# A nanobody interface with a PemK/MazF family toxin

The starting design was a 126-residue nanobody that engaged its target, a type II toxin-antitoxin system PemK/MazF family toxin from Clostridium botulinum, through all three CDRs. Structures, and the effect of each change on binding, were computed rather than measured. Residues are numbered sequentially along each chain, not by an antibody scheme.

Target: MADIKDIYIVRIYYEDKIEKAKNRPIIIINKNVTDKETSYTISEITSAKPKDPPRHFDKFKEPIVKWKEAGLDKMSFVKVNKLYKIPSNKLYKKIGVMTDEDFDKVINRIVKQHF

Starting design: QVQLQESGGGLVQAGGSLRLSCAASGSDFFIFSSGWYRQAPGKEREFVAGITFVDRTNYADSVKGRFTISRDNAKNTVYLQMNSLKPEDTAVYYCAVLAVLEDASSGVELPPNNYWGQGTQVTVSS

Backbone model:
């Protein structure tokens, strides 16, 4: 059901923490369908703005310029330094679709960072 | 693993054309970008052209207007159309991709890596 550029809420569990699972928005970068399962390649979305002065990981935050159009409720960023595989049953709720312009920038930032 | 096979190289007269192909194969992978590099004898490998998953292209100044990179996502293949070839284009041409291997367990981080082909010789005679 989910497609590339969709923004979903997923639940993330931290095994070493007392806190309960946290809902987190993610961007779907790729959909992988096999005979046995459907899974997704994703990056996390955060509303935590880069600090001034910037922290080390702030350099990996790609802004989502048209965040309202994408269905987000505030200015948000893609954390382009890490990609994850998640199974389809971890997708909790679709909240929107990233614009082509913002998605192109996300892909280009991932490529630039690793090339 | 991602394995890359280049083809389409050969001998051509100056002013001629060649089309290189690079086919990617292997288990479950996703390509973020593909590119062509070249290396002439006694020189360092240099970037020629690149294309991303969202079809953003980039070219070395020395090939702009003569070379065109394209891709066919369904075939996991990238192409380099080389027109108006010059003797200084003589080199071994290498395909490279930035990809993640999607055959990992769910919940696991997918590190992108660079993969390289073995190269195909292009020779442009005067």
């Amino acid at each position: 059901m989910a497609d590339i550029k969709d923004i979903y809420i997923v639940r993330i569990y931290y095994e070493d923490k007392i806190e309960k699972a946290k809902n987190r928005p993610i961007i779907i970068i790729n959909k992988n369908v096999t005979d046995k399962e459907t899974s997704y390649t994703i990056s996390e979305i955060t509303s935590a703005k880069p600090k001034d002065p910037p922290r080390h990981f702030d350099k990996f935050k790609e802004p989502i310029v048209k965040w309202k159009e994408a269905g987000l409720d505030k200015m948000s960023f893609v954390k382009v330094n890490k990609l994850y595989k998640i199974p389809s049953n971890k997708l909790y709720k679709k909240i929107g679709v990233m614009t082509d312009e913002d998605f192109d920038k996300v892909i280009n930032r991932i490529v630039k960072q690793h090339f | 693993q991602v394995q890359l096979q280049e083809s389409g190289g050969g001998l051509v007269q100056a002013g001629g054309s060649l089309r290189l192909s690079c086919a990617a194969s292997g288990s479950d992978f996703f390509i973020f970008s593909s590119g062509w590099y070249r290396q002439a004898p006694g020189k360092e490998r240099e970037f020629v052209a690149g294309i991303t998953f969202v079809d953003r292209t980039n070219y070395a100044d020395s090939v702009k207007g003569r070379f065109t990179i394209s891709r066919d996502n369904a075939k996991n293949t990238v192409y380099l159309q080389m027109n108006s070839l010059k003797p200084e284009d003589t080199a071994v041409y290498y395909c490279a991709v930035l990809a993640v291997l999607e055959d990992a367990s769910s919940g696991v981080e997918l590190p992108p890596n660079n993969y390289w082909g073995q190269g195909t010789q292009v020779t442009v005679s005067s």

CDR2 lay against the target's helical residues Phe103, Asp104 and Ile107, while CDR1 reached from target Ile29 and Asn30 across to Val111. CDR3 paired its backbone with target Leu83 and Lys85 and also rested on the target's His114 and Phe115. Each mutant was built from, and compared with, the best design so far, termed the incumbent.

## The CDR1 and CDR2 surface

With glutamate in place of Asp28 and tyrosine in place of Phe30, both in CDR1, predicted binding deteriorated sharply. Asp28 had only grazed target Asn32 and Thr34, whereas Phe30 had packed against target Ile29 and Asn30. The mutant could not be placed reliably, so the effects of the longer acid and the added hydroxyl remained unresolved.

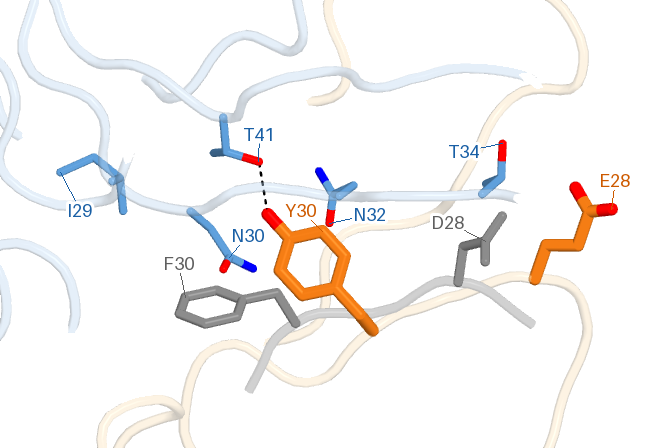
Glutamate in place of Asp28 and tyrosine in place of Phe30 near target Ile29, Asn30, Asn32 and Thr34, with old side chains gray, new ones orange and target residues blue. Each close-up shows one of several predicted models, with close polar atoms joined by dashes; the text counts only contacts that most of the models share.

Arginine in place of Phe32 in CDR1, with glycine in place of Arg56 in CDR2, was predicted to make binding far weaker. No dependable structure emerged. The pair put a charge where Phe32 had met the target's nonpolar Ile29, Leu83 and Ile110, and removed Arg56's salt bridge to target Asp104. Either could have been costly.

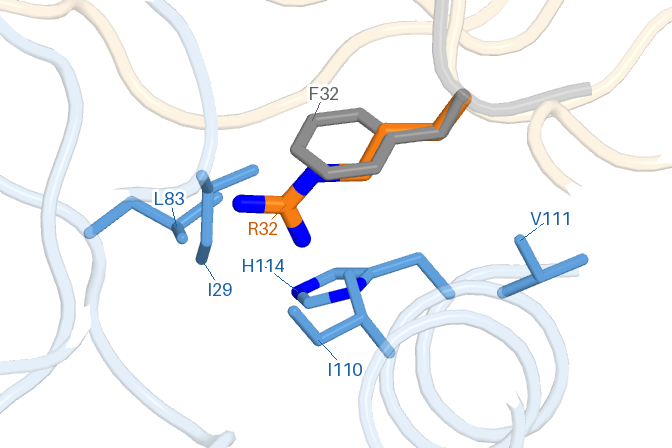
Arginine in place of Phe32, laid onto the earlier pose near target Ile29, Leu83 and Ile110.

A mutant with isoleucine in place of Phe32 and threonine in place of Val54, in CDR2, was the stronger predicted binder and became the incumbent. The smaller Ile32 retained only target Ile110 among its former partners. Thr54 still touched target Phe103 and now hydrogen-bonded to Asp104, where valine had merely packed, while binder Thr52 and Phe53 gained contacts with target Ile107 and Ile29, respectively. A hydroxyl beside a carboxylate offered a plausible explanation, although neither change was tested alone.

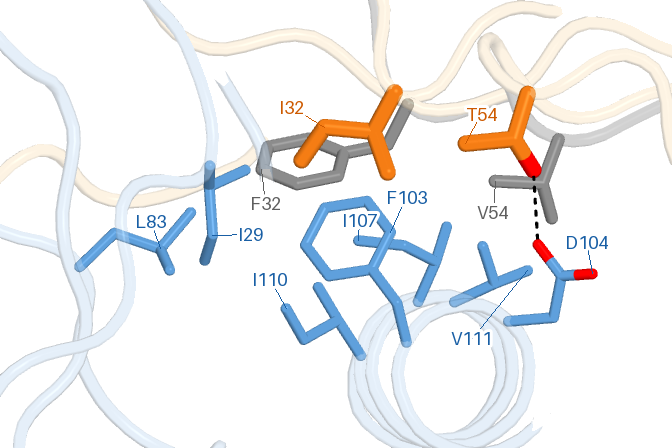
Isoleucine in place of Phe32 and threonine in place of Val54, with target Phe103, Asp104, Ile107 and Ile110.

## CDR1 and the span of CDR3

Given aspartate in place of Phe30 and histidine in place of Leu98, in CDR3, the nanobody was expected to be a much looser partner. Its position on the target became uncertain. Leu98 had rested on target Ile110, Val111 and His114, so both changes brought polar groups to sites of hydrophobic packing, which may have been the difficulty.

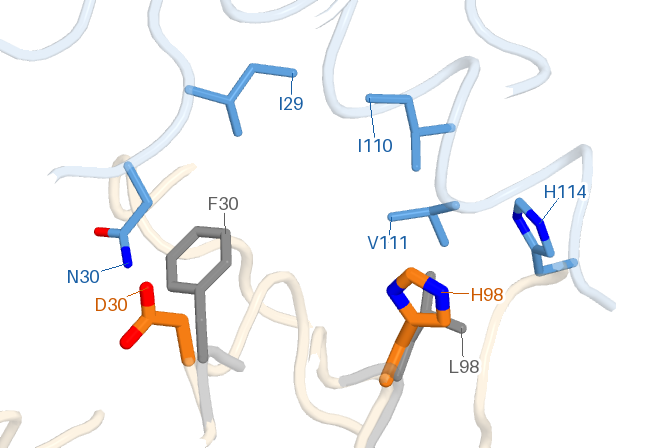
Aspartate in place of Phe30 and histidine in place of Leu98, laid onto the earlier pose near target Ile29, Asn30, Ile110, Val111 and His114.

Against the incumbent, the mutant with methionine in place of Phe30 and glutamate in place of Gly107, in CDR3, was probably much the weaker binder. It too lacked a credible pose. Gly107 had formed a main-chain hydrogen bond with target Lys85. Glutamate might have restricted the backbone there, or flexible methionine might have substituted poorly for the ring.

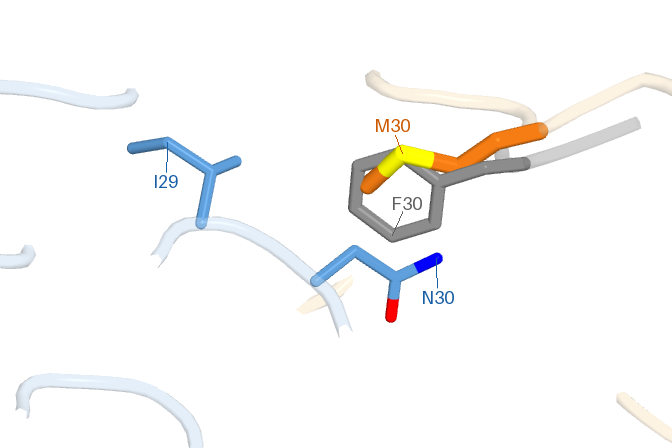
Methionine in place of Phe30 beside target Ile29 and Asn30.

With phenylalanine in place of Glu102, in CDR3, the nanobody lost a great deal of predicted affinity. The glutamate had hydrogen-bonded to target Asn30 and Thr41, packed on Asn32 and made a backbone hydrogen bond to Lys85. The ring instead settled against target Leu83, Tyr84 and Lys85, and the whole binder shifted. Binder Asp28 gained a salt bridge to target Lys85, but CDR2 lost contacts with target Phe103 and Ile107, suggesting that the new placement sacrificed packing on the helix.

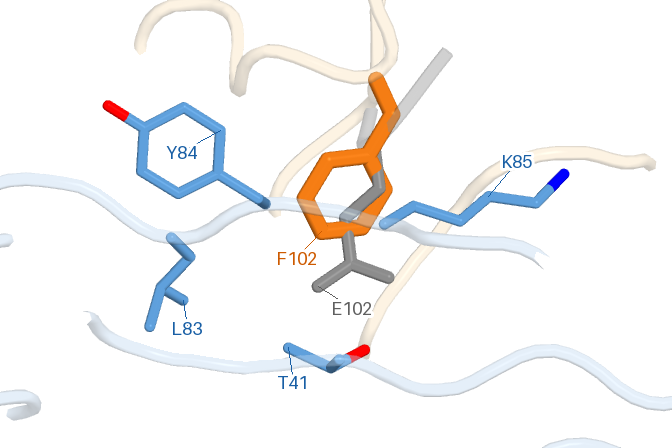
Phenylalanine in place of Glu102 near target Thr41, Leu83, Tyr84 and Lys85, with the old binder laid onto the new pose.

Modelled binding declined with glutamine in place of Ser33, in CDR1, and tyrosine in place of Pro112, in CDR3. Gln33 touched target Val111 as serine had. Tyr112 kept proline's contacts with target Leu83 and His114, reached Ile110, and hydrogen-bonded to Gln113 and the Val80 backbone. However, binder Ile32 left target Ile110, and binder Glu102 left target Asn32. Crowding or the loss of proline's rigidity might have outweighed the additions, though a cost from glutamine could not be excluded.

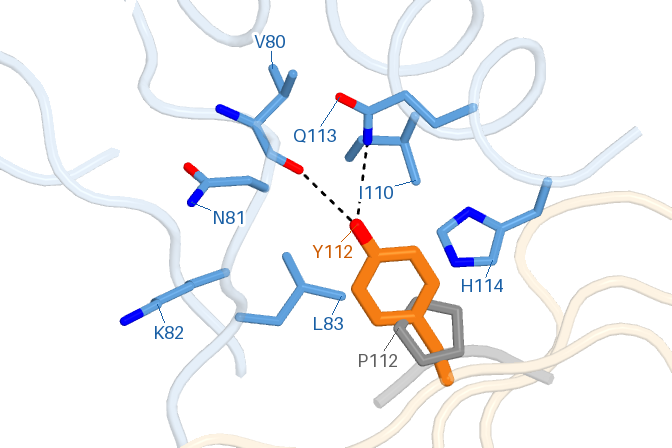
Tyrosine in place of Pro112 among target Val80, Leu83, Ile110, Gln113 and His114.

Leucine in place of Ser106, in CDR3, was predicted to weaken binding greatly. Serine had touched target Pro87, and leucine touched both Pro87 and Lys85. These contacts did not account for the loss.

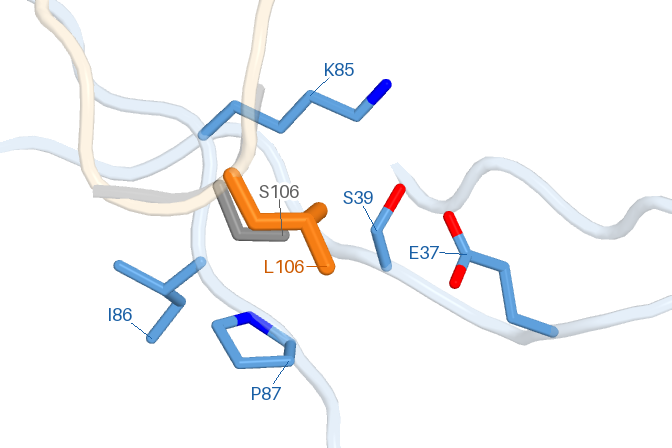
Leucine in place of Ser106 beside target Lys85 and Pro87.

The mutant carrying phenylalanine in place of Leu98 was by far a weaker predicted binder than the incumbent. The ring preserved contacts with target Ile110, Val111 and His114 and added Phe115, but binder Asn114 lost its hydrogen bond to the target's His114 backbone. The larger side chain may have disturbed the neighboring part of CDR3.

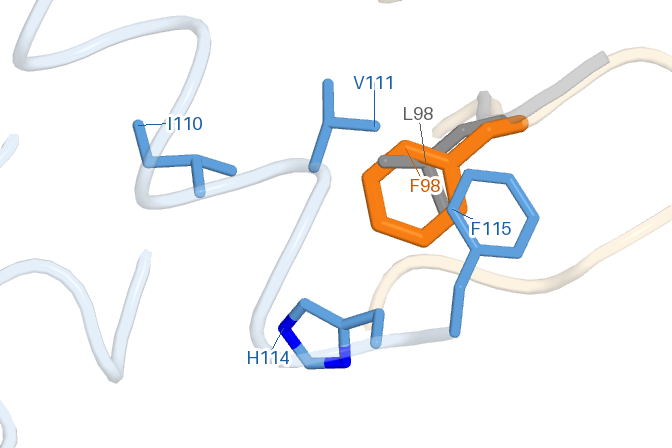
Phenylalanine in place of Leu98 against target Ile110, Val111, His114 and Phe115.

With tyrosine in place of Phe30 and arginine in place of Thr52, in CDR2, the target was expected to find the nanobody a far looser partner. The complex could not be modelled with confidence. Thr52 had packed on target Ile107, an unpromising neighbor for a long, charged side chain. Tyr30 had now appeared in two such mutants, but never alone.

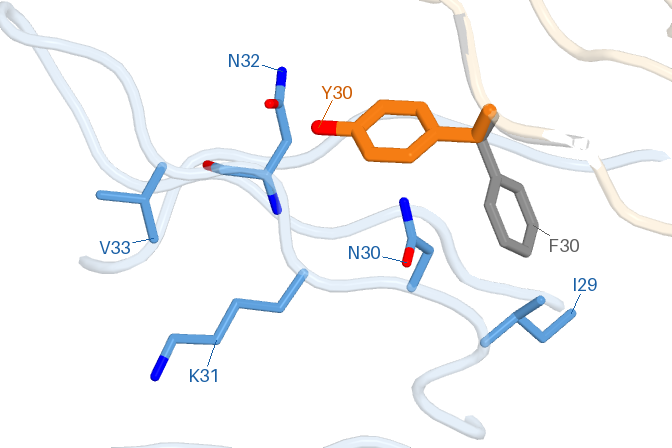
Tyrosine in place of Phe30, laid onto the earlier pose near target Ile29, Asn30 and Asn32.

## The edges of the target's strands

The mutant with isoleucine in place of Val108, in CDR3, was probably about as good a binder as the incumbent, which was retained. Both residues met target Lys85 only through a main-chain hydrogen bond, so the extra carbon apparently had nothing to pack against.

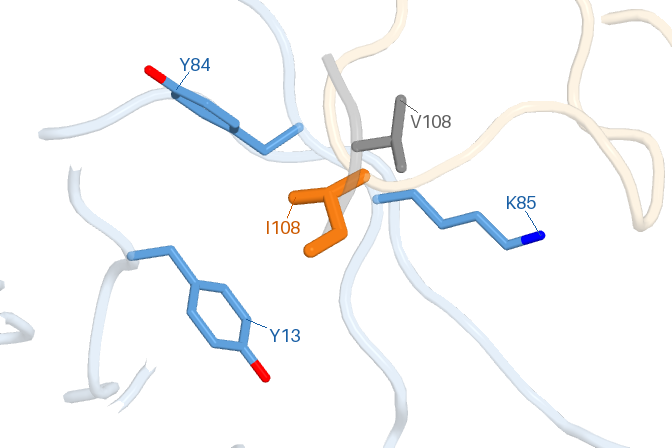
Isoleucine in place of Val108 near target Tyr84 and Lys85.

With leucine in place of Phe30, the nanobody lost predicted affinity. Leucine kept the contact with target Asn30 but not Ile29, and binder Glu102 no longer packed on target Asn32. This isolated change suggested that the reach of the ring mattered, beyond its hydrophobicity.

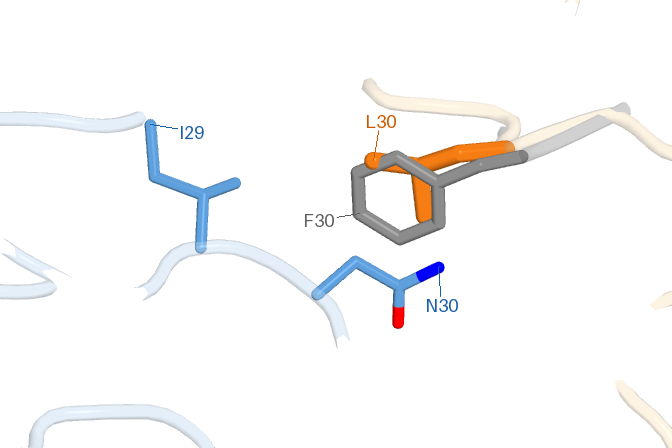
Leucine in place of Phe30 beside target Ile29 and Asn30.

Computed binding also deteriorated with methionine in place of Leu110, in CDR3. The main-chain hydrogen bond to target Leu83 survived, as did packing on Thr41 and Lys85, but packing on Leu83 and Tyr84 disappeared. Branched leucine seemed to fill this surface better than the linear side chain.

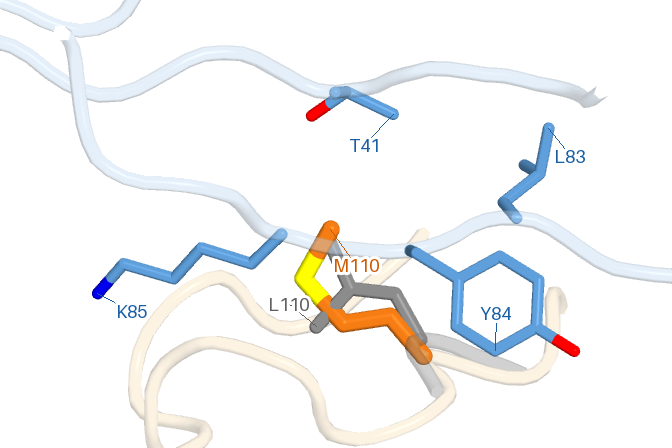
Methionine in place of Leu110 against target Thr41, Leu83, Tyr84 and Lys85.

Isoleucine in place of Ser106 was predicted to make binding weaker. It added target Ile86 to serine's contact with Pro87. As with leucine, more contact brought no benefit, perhaps because this stretch of the loop preferred a small or polar residue.

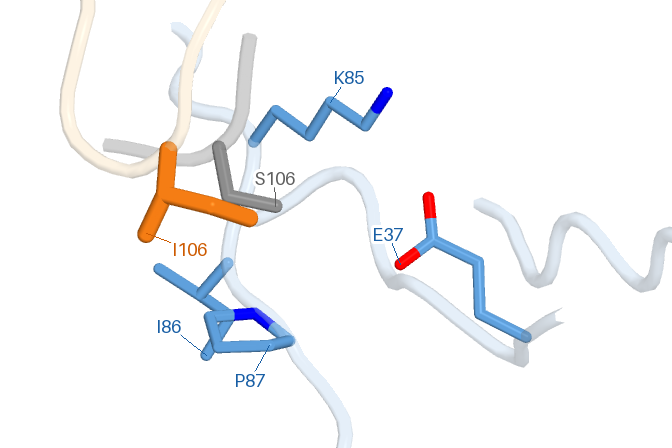
Isoleucine in place of Ser106 beside target Ile86 and Pro87.

The mutant with aspartate in place of Val108 was the stronger predicted binder and became the incumbent. Its only contact remained the main-chain hydrogen bond to target Lys85, which left the gain unexplained. An exposed carboxylate might have been better solvated than valine or isoleucine, or attracted to the lysine-rich target, but no salt bridge was seen.

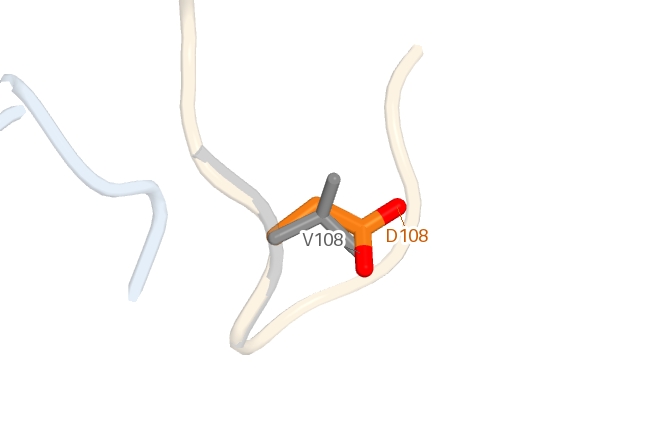
Aspartate in place of Val108, with no target residue close enough to be drawn.

With isoleucine in place of Phe53, in CDR2, and phenylalanine in place of Glu102, the nanobody was expected to be a tighter partner, and both changes were kept. Phe53 had touched target Ile4, Ile29, Phe103 and Ile107, whereas Ile53 touched only Ile107. Phe102 gave up glutamate's hydrogen bonds and lay against target Asn32 and Thr34. Binder Phe30 gained target Thr41 and binder Thr54 gained target Ile107, although binder Ile32 and Leu98 both left target Ile110, and binder Tyr37 left target Phe115.

Phe102 had earlier accompanied a shifted pose and a large predicted loss. Ile53, the inherited Asp108, or both may have allowed the ring to settle differently here, so the gain could not be assigned to either new change alone.

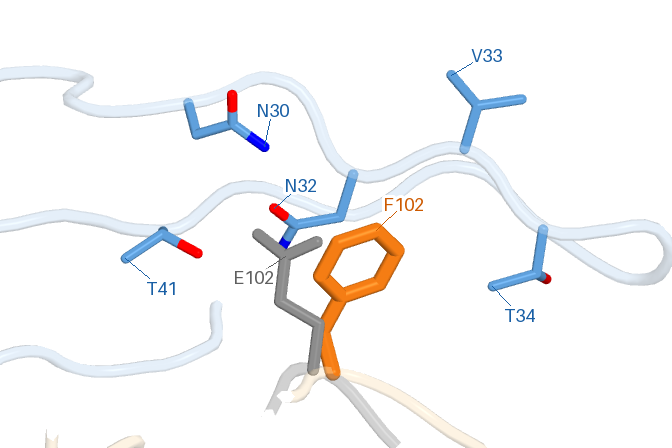
Phenylalanine in place of Glu102 near target Asn30, Asn32, Thr34 and Thr41.

## The interface as a whole

This mutant was the best design overall, carrying Ile32, Ile53, Thr54, Phe102 and Asp108. Its interface was modelled with confidence, and its predicted binding was far stronger than that of the starting design.

Final design: QVQLQESGGGLVQAGGSLRLSCAASGSDFFIISSGWYRQAPGKEREFVAGITITDRTNYADSVKGRFTISRDNAKNTVYLQMNSLKPEDTAVYYCAVLAVLFDASSGDELPPNNYWGQGTQVTVSS

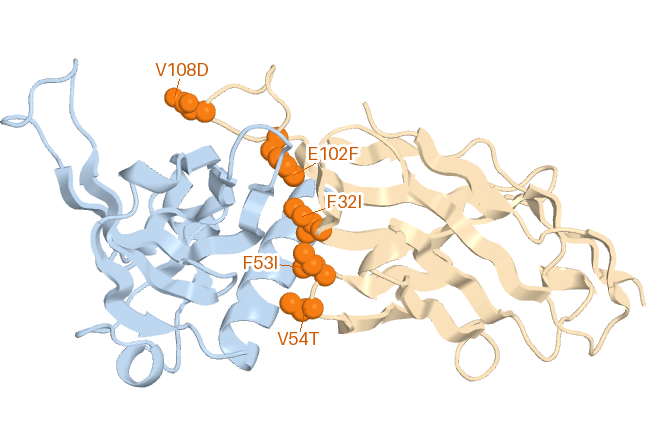
The final complex, with the target pale blue, the binder pale orange and the side chains that differ from the start as orange spheres.

On the target's helix, the predictions favored compact residues against Phe103 and Ile107, with a hydroxyl and a positive charge beside Asp104, supplied by binder Ile53, Thr54 and Arg56. At target Val111, His114 and Phe115, they favored leucine over phenylalanine at binder position 98, with binder Asn114 bonding to the target backbone and Pro112 packing nearby.

Along the strands, they favored phenylalanine at binder position 30 against target Ile29 and Asn30, and CDR3 backbone pairing with target Leu83 and Lys85. That stretch did best with serine at binder position 106, aspartate at 108 and branched leucine at 110. A ring at binder position 102 was favored only in combination, when it lay against target Asn32 and Thr34.

The predictions argued against hydrophobic bulk at binder position 106 and, less conclusively because these changes came in pairs, against charged residues facing the nonpolar patches. Added contacts were a poor guide, especially when they came at the expense of established packing or hydrogen bonds.